A phenylalanine on a β-strand, flanked by a leucine-rich helix and a few acidic side chains, marks the site on our target, a response regulator receiver protein from Gammaproteobacteria.

Target sequence: MLGDDMREVVNILIVEDDEVDVESLKRLFDKKGIKNPVYRAANGVEALEIMRGENNRSKVPKPYVVLLDINMPLMNGIEMLKEMRNDEQLKDSIVFILTTSPRDEDKSISYQLNVAGYFLKQDIKELVNLLSLYWQLNEFPEG

Starting 85-residue minibinder: MTPRELVEYFDEFFEEVYANTSDPKRRKVIGQFLDYMKSLLTRFVELEEAGDEKNKEEAEKVKFRFESTFGFFLFFLKHIRKYKQ

In silico complex, binder last:
């Protein structure tokens, strides 16, 4: 019988309003052999509802990482991140920021809010490779 | 600080991190992070020393990628129980 290499299934929440970008990420995950369950929210309000289990939505199971597109038109990704950090259930969530147009202020604020990374969308393959390295430890750091 | 001085600074930091990691599994993963980051710094130096407009744009992209990767690496180190030693 295989060992318990699947001891910690890490779920992925993609917060992205653009369906093309979501599909591109899913294809990249498939190409890299990443089979982690993927959840999608189209905006920050929907994301918070899914993370909190509100409005009769299924709650994203822990542990999970959030891939947050900061350039969403409806809700500022920084505002969403602030809400997460002020919520006792969500404050320790692992968040990676994805952006098409980096701003020094957004980067600084994001790191002050303890994001795990701040990446350009064009560098998504690099982030996926780094996540694969991280997951090779078969154990997430103690929260 | 010159590009080569930056490489030397990070190389000293990287050597210290690796030296303070005893678990073989963690050493392997950390080593792969370090190798990648070193490759980005080397590429950055090459592009800066070439000095032309085309290489300036690529240098900025490589610099951003290094900064992103380094930020994630620091997050990773914070959350490895063993690195607290």
């Amino acid at each position: 019988m295989l060992g318990d290499d699947m001891r910690e299934v890490v779920n992925i929440l993609i917060v992205e309003d653009d369906e093309v970008d979501v599909e591109s990420l899913k294809r990249l995950f498939d190409k890299k052999g990443i089979k982690n369950p993927v959840y999608r929210a189209a905006n920050g309000v929907e994301a918070l509802e899914i993370m909190r289990g509100e409005n009769n939505r299924s709650k994203v199971p822990k542990p999970y990482v959030v891939l947050l597109d900061i350039n969403m038109p409806l809700m500022n990704g920084i505002e969403m991140l602030k809400e997460m950090r002020n919520d006792e259930q969500l404050k320790d969530s692992i968040v990676f920021i994805l952006t098409t147009s980096p701003r020094d202020e957004d980067k600084s604020i994001s790191y002050q809010l303890n994001v795990a990374g701040y990446f350009l969308k064009q560098d998504i393959k690099e982030l996926v490779n780094l996540l694969s390295l991280y997951w090779q430890l078969n154990e997430f750091p103690e929260g | 600080m010159t590009p080569r001085e930056l490489v030397e600074y990070f190389d000293e930091f990287f050597e210290e991190v690796y030296a303070n990691t005893s678990d073989p599994k963690r050493r392997k993963v950390i080593g792969q992070f370090l190798d990648y980051m070193k490759s980005l710094l080397t590429r950055f130096v090459e592009l800066e020393e070439a000095g032309d407009e085309k290489n300036k744009e690529e240098a900025e992209k490589v610099k951003f990628r290094f900064e992103s990767t380094f930020g994630f690496f620091l997050f990773f180190l914070k959350h490895i129980r063993k690195y607290k030693q």

The binder lays helix 3 across that phenylalanine, Phe119, and helix 2 along the target helix bearing Leu130, Leu133 and Leu137. All structures and binding effects here are predicted by computation; none is measured. Each variant carries binder mutations made on the parent sequence, meaning the best design so far.

Problem: What happens with K25L in helix 2, plus K61E and R65N in helix 3?

Solution: The variant is computed to be strongly unfavorable. Leu25 keeps the lysine's contact with target Leu137, and position 61 stays peripheral. Asn65, however, is short and neutral, and loses arginine's salt bridge to target Asp123. That loss, with Glu61 adding negative charge nearby, is a plausible cause.

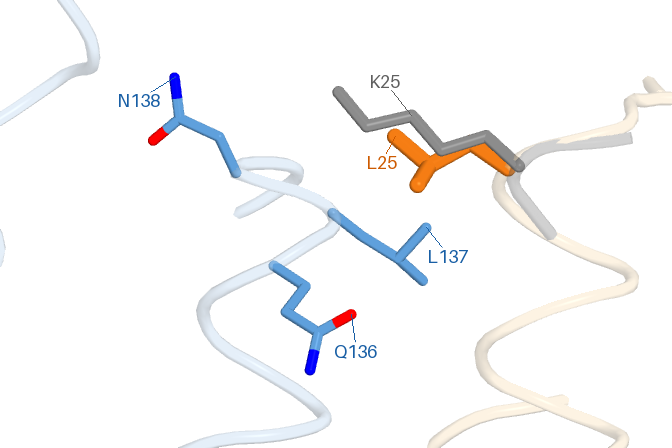
K25L near target Gln136, Leu137 and Asn138, with the old side chain gray, the new one orange and target residues blue. Only one of the repeated predictions is pictured each time, with dashes for its possible hydrogen bonds; some don't hold up in repeat predictions, and the text doesn't count them.

Problem: How do V29M, K61S and E67W fare?

Solution: The calculation heavily disfavors them and gives no reliable placement of the binder. In the parent sequence, Val29 rests against target Leu133 and Leu137, while Glu67 pairs with target Lys107. Tryptophan cannot supply that charge pair, which may contribute.

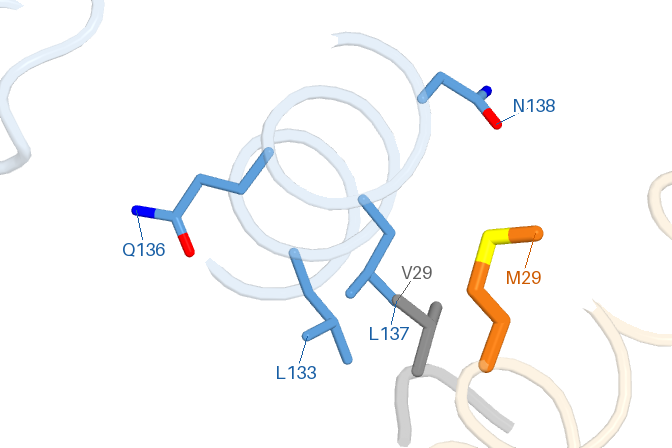
V29M beside target Leu133, Gln136 and Leu137.

Problem: Suppose we combine Y36E in helix 2 with R65K?

Solution: This variant is less likely to bind, by the model. Lys65 preserves the salt bridge to target Asp123. Suspicion falls on position 36, where a tyrosine that hydrogen-bonds to target Glu126 gives way to a glutamate, putting negative charges side by side.

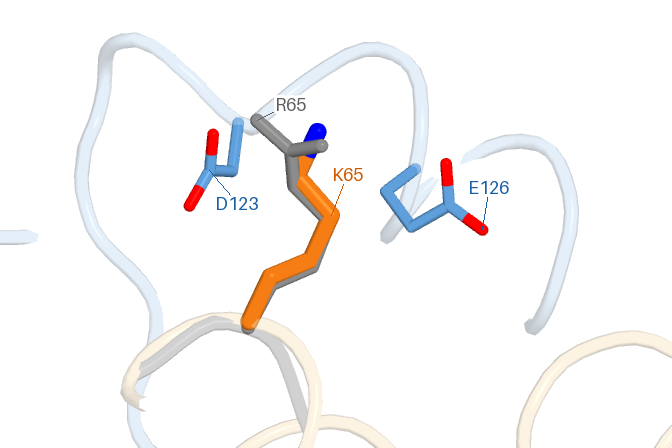
R65K with target Asp123 and Glu126.

Problem: And if R65K comes with E67Q and S68V?

Solution: The combination is computed to be very unfavorable, and its bound arrangement is uncertain. Gln67 lacks the charge that pairs with target Lys107, and Val68 lacks the hydroxyl with which serine can bond to the backbone of target Tyr118. Either loss could unseat helix 3.

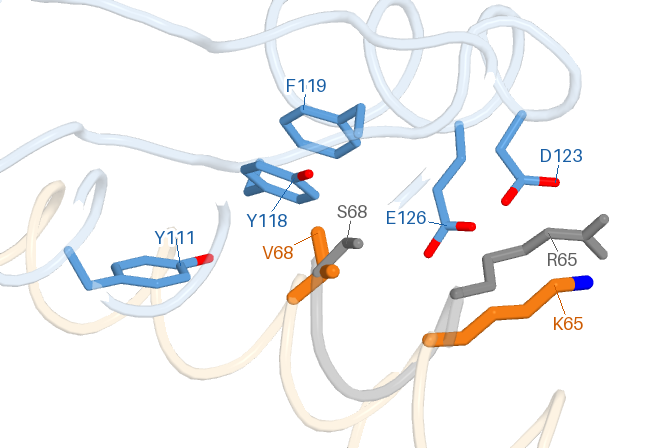
S68V and R65K near target Tyr118, Phe119, Asp123 and Glu126.

Problem: What do T69L and F76W do in helix 3?

Solution: By the model, they make binding much less likely. Trp76 keeps phenylalanine's target partners, Tyr134 and Leu137. Position 69 exchanges target Leu130 for Phe119 and Glu126, while binder Phe72 trades target Phe119 for Ala116. The added bulk may disturb the central packing, though neither mutation is tested alone.

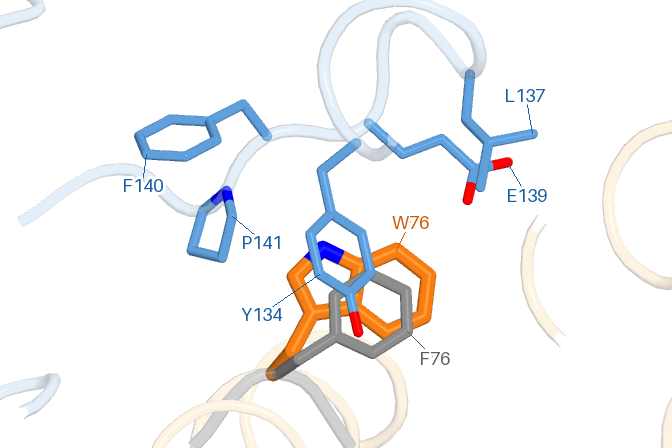
F76W beside target Tyr134, Leu137 and Pro141.

Problem: What should we expect from two arginines, K25R and F75R?

Solution: The pair is strongly disfavored by the calculation. Arg25 only grazes target Leu137, on which the lysine rests. In helix 3, Arg75 gains a hydrogen bond to the backbone of target Val115 but loses phenylalanine's contact with target Ile94. A charged group probably suits this nonpolar patch poorly.

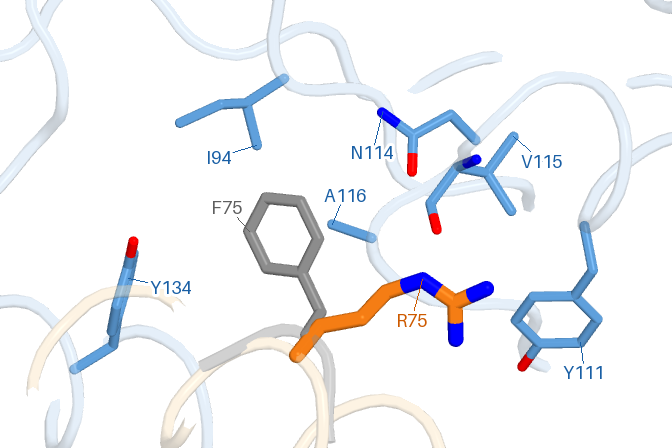
F75R near target Ile94, Val115 and Ala116.

Problem: How does the binder respond to F64L with E67M?

Solution: It becomes far less likely to bind, by the model, and no dependable complex emerges. In the parent sequence, Phe64 spreads over target Pro102, Tyr118, Phe119 and Leu120. Leucine may be too small for that surface, and neutral Met67 cannot form the salt bridge to target Lys107.

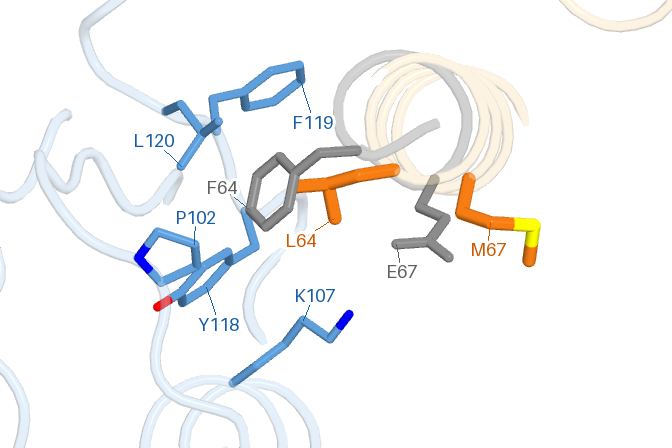
F64L and E67M with target Pro102, Lys107, Tyr118 and Leu120.

Problem: What if helix 2 takes V29K, F33W and Y36I?

Solution: The calculation disfavors this by a wide margin. Lys29 adds a hydrogen bond to target Gln136, and Trp33 retains target Leu130 and Leu133, but Ile36 loses tyrosine's hydrogen bond to target Glu126. Binder Lys25 and His79 also leave target Leu137 and Pro141, respectively, suggesting a wider disturbance of the fit.

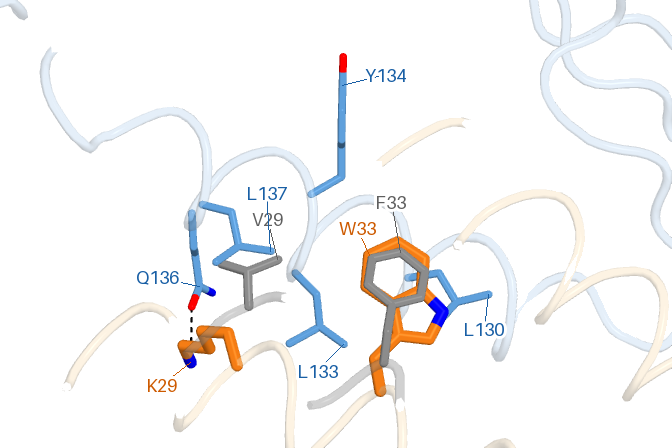
V29K and F33W along target Leu130, Leu133, Gln136 and Leu137.

Problem: Where do V29L and R65M leave us?

Solution: The result is computed to be unfavorable. Leu29 swaps valine's contact with target Leu133 for Gln136. Met65 still lies against target Asp123 and Glu126 and also reaches Phe119, but that packing apparently does not repay the lost salt bridge.

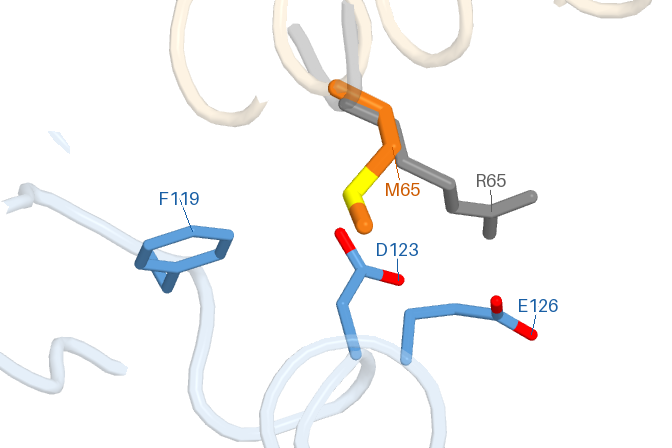
R65M beside target Phe119, Asp123 and Glu126.

Problem: What about F33M together with R65H?

Solution: Binding is much less likely, by the model. Met33 keeps target Leu133 but lets go of Leu130, and His65 offers target Asp123 a hydrogen bond in place of a salt bridge. Thinner packing and weaker charge pairing may outweigh the contacts gained further along helix 3.

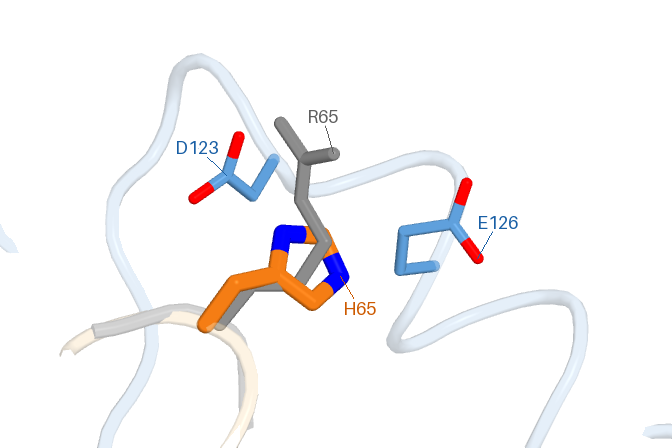
R65H with target Asp123 and Glu126.

Problem: How do K25Y, F64H and T69V compare with the parent sequence?

Solution: They are computed to be highly unfavorable. Tyr25 gains a hydrogen bond to target Gln136, and Val69 keeps threonine's contact with target Leu130. Of the target surface under Phe64, however, His64 holds only Leu120, so the smaller, more polar ring is the likeliest cause.

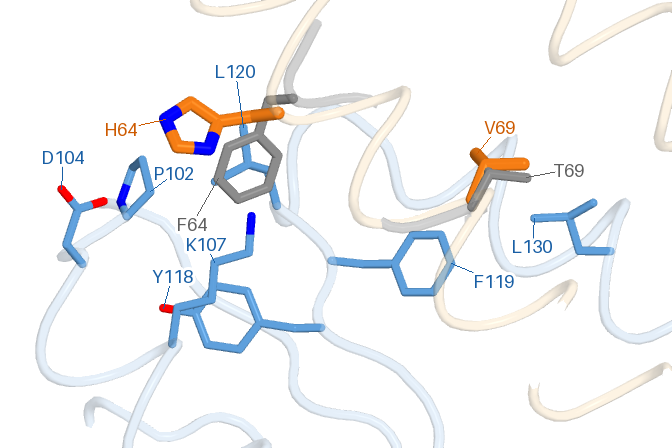
F64H and T69V near target Pro102, Tyr118, Leu120 and Leu130.

Problem: What follows from R26W in helix 2 and F64M?

Solution: The calculation strongly disfavors the variant. Trp26 touches target Leu137, as arginine does. Met64 retains much of phenylalanine's footprint, but both it and binder Phe72 lose target Phe119, and binder Arg65 packs less against target Asp123. A flexible chain may support this region less well than a ring.

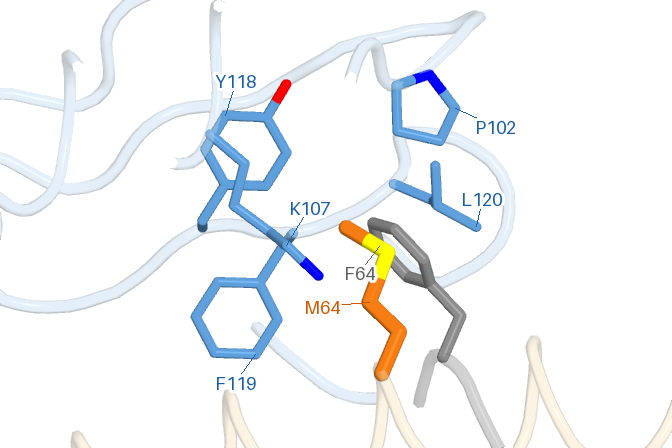
F64M among target Pro102, Tyr118, Phe119 and Leu120.

Problem: What is the effect of T69F, F75W and K84E, all in helix 3?

Solution: This variant is favored by the calculation and becomes the parent sequence, replacing the starting design. Where threonine meets only target Leu130, Phe69 also reaches Phe119, Asp123, Glu126 and Leu127. Trp75 keeps target Ile94 and Ala116 and extends to Tyr134, Phe140 and Pro141. Position 84 has no lasting contact before or after.

Helix 2 gives up some contacts, including the hydrogen bond from Tyr36 to target Glu126. Broader aromatic coverage probably more than compensates, although we cannot divide the credit among the mutations.

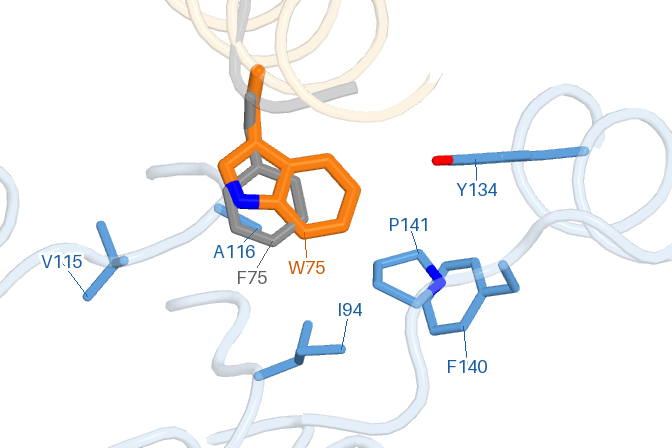
F75W with target Ile94, Ala116, Tyr134, Phe140 and Pro141.

Problem: On this parent sequence, how do Q32A and Y83R fare?

Solution: Together they are computed to be favorable, and both are carried forward. In helix 2, Ala32 only brushes target Leu133, against which glutamine packs. Near the end of helix 3, Arg83 lies against target Glu139 as tyrosine does, and binder Phe72 picks up contact with target Tyr134. Positive charge beside that glutamate may help, though Arg83 shows no salt bridge.

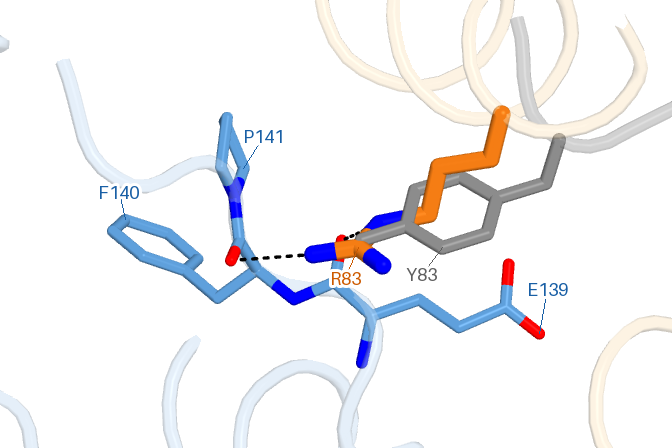
Y83R beside target Glu139, Phe140 and Pro141.

Problem: What comes of the loop mutation D23N, joined by V29I and Y36E?

Solution: By the model, this variant is far less likely to bind. Asn23 removes a negative charge near target Glu139, but Glu36 introduces one beside target Glu126, as it does in the earlier Y36E variant. Ile29 also shifts from target Leu137 toward Leu130 and Tyr134. Repulsion, altered packing or both may be responsible.

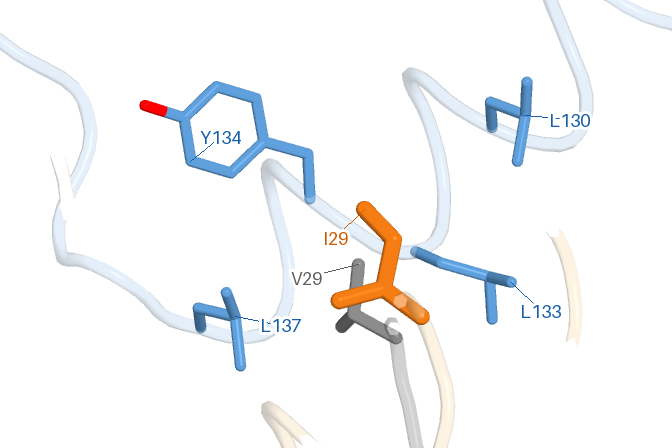
V29I among target Leu130, Leu133, Tyr134 and Leu137.

Problem: And if V29I is paired with R26A?

Solution: The pair is heavily disfavored by the calculation. Arg26 rests on target Leu137 and forms a salt bridge with target Glu139; alanine does neither. Ile29 touches more of the target than valine, yet binder Phe69, Phe72 and Trp75 each lose some packing. The missing arginine is a plausible cause, though isoleucine may also displace helix 3.

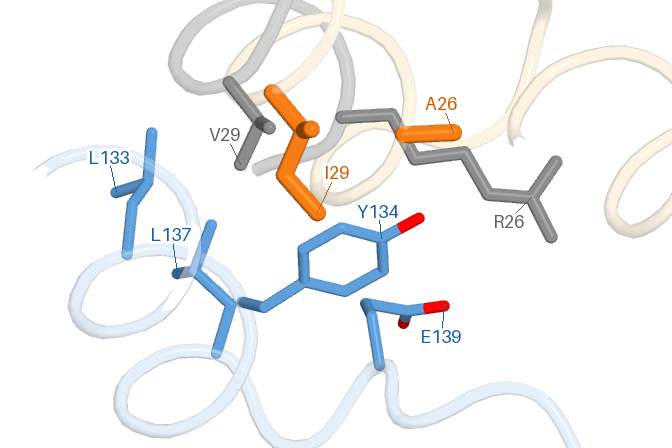
V29I and R26A near target Leu133, Tyr134, Leu137 and Glu139.

The best design overall carries Q32A, T69F, F75W, Y83R and K84E. It is more likely to bind than the starting design, by the model, and its interface is predicted with confidence.

Final sequence: MTPRELVEYFDEFFEEVYANTSDPKRRKVIGAFLDYMKSLLTRFVELEEAGDEKNKEEAEKVKFRFESFFGFFLWFLKHIRKREQ

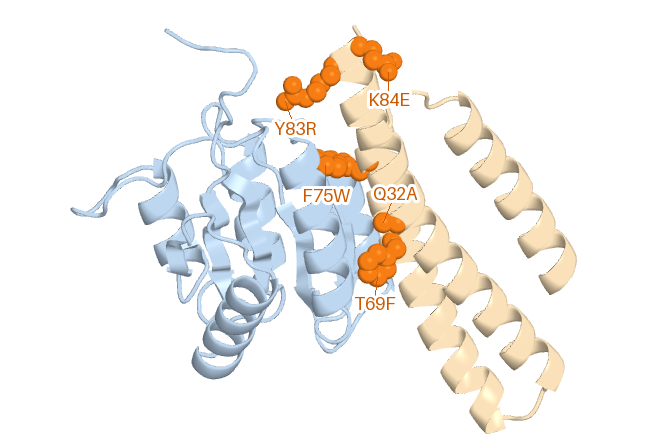
The final complex, with the target pale blue, the binder pale orange and side chains that differ from the start as orange spheres.

What, then, does this target want? The predictions favor an aromatic face on binder helix 3: Phe64 over target Pro102, Tyr118 and Leu120, Phe69 and Phe72 around target Phe119 and Leu127, and Trp75 and Phe76 around target Tyr134. On helix 2, they favor keeping compact Val29 and aromatic Phe33 against the target's leucines.

Around that core, they favor complementary polar groups: binder Arg65 at target Asp123, binder Glu67 at target Lys107, binder Arg26 and Arg83 near target Glu139, and binder Ser68 at the backbone of target Tyr118.

They disfavor variants that remove those salt bridges, put an acid at binder position 36 or an arginine at 75, or replace Phe64 with something smaller or more polar. Since every variant combines mutations, each of these preferences remains an inference.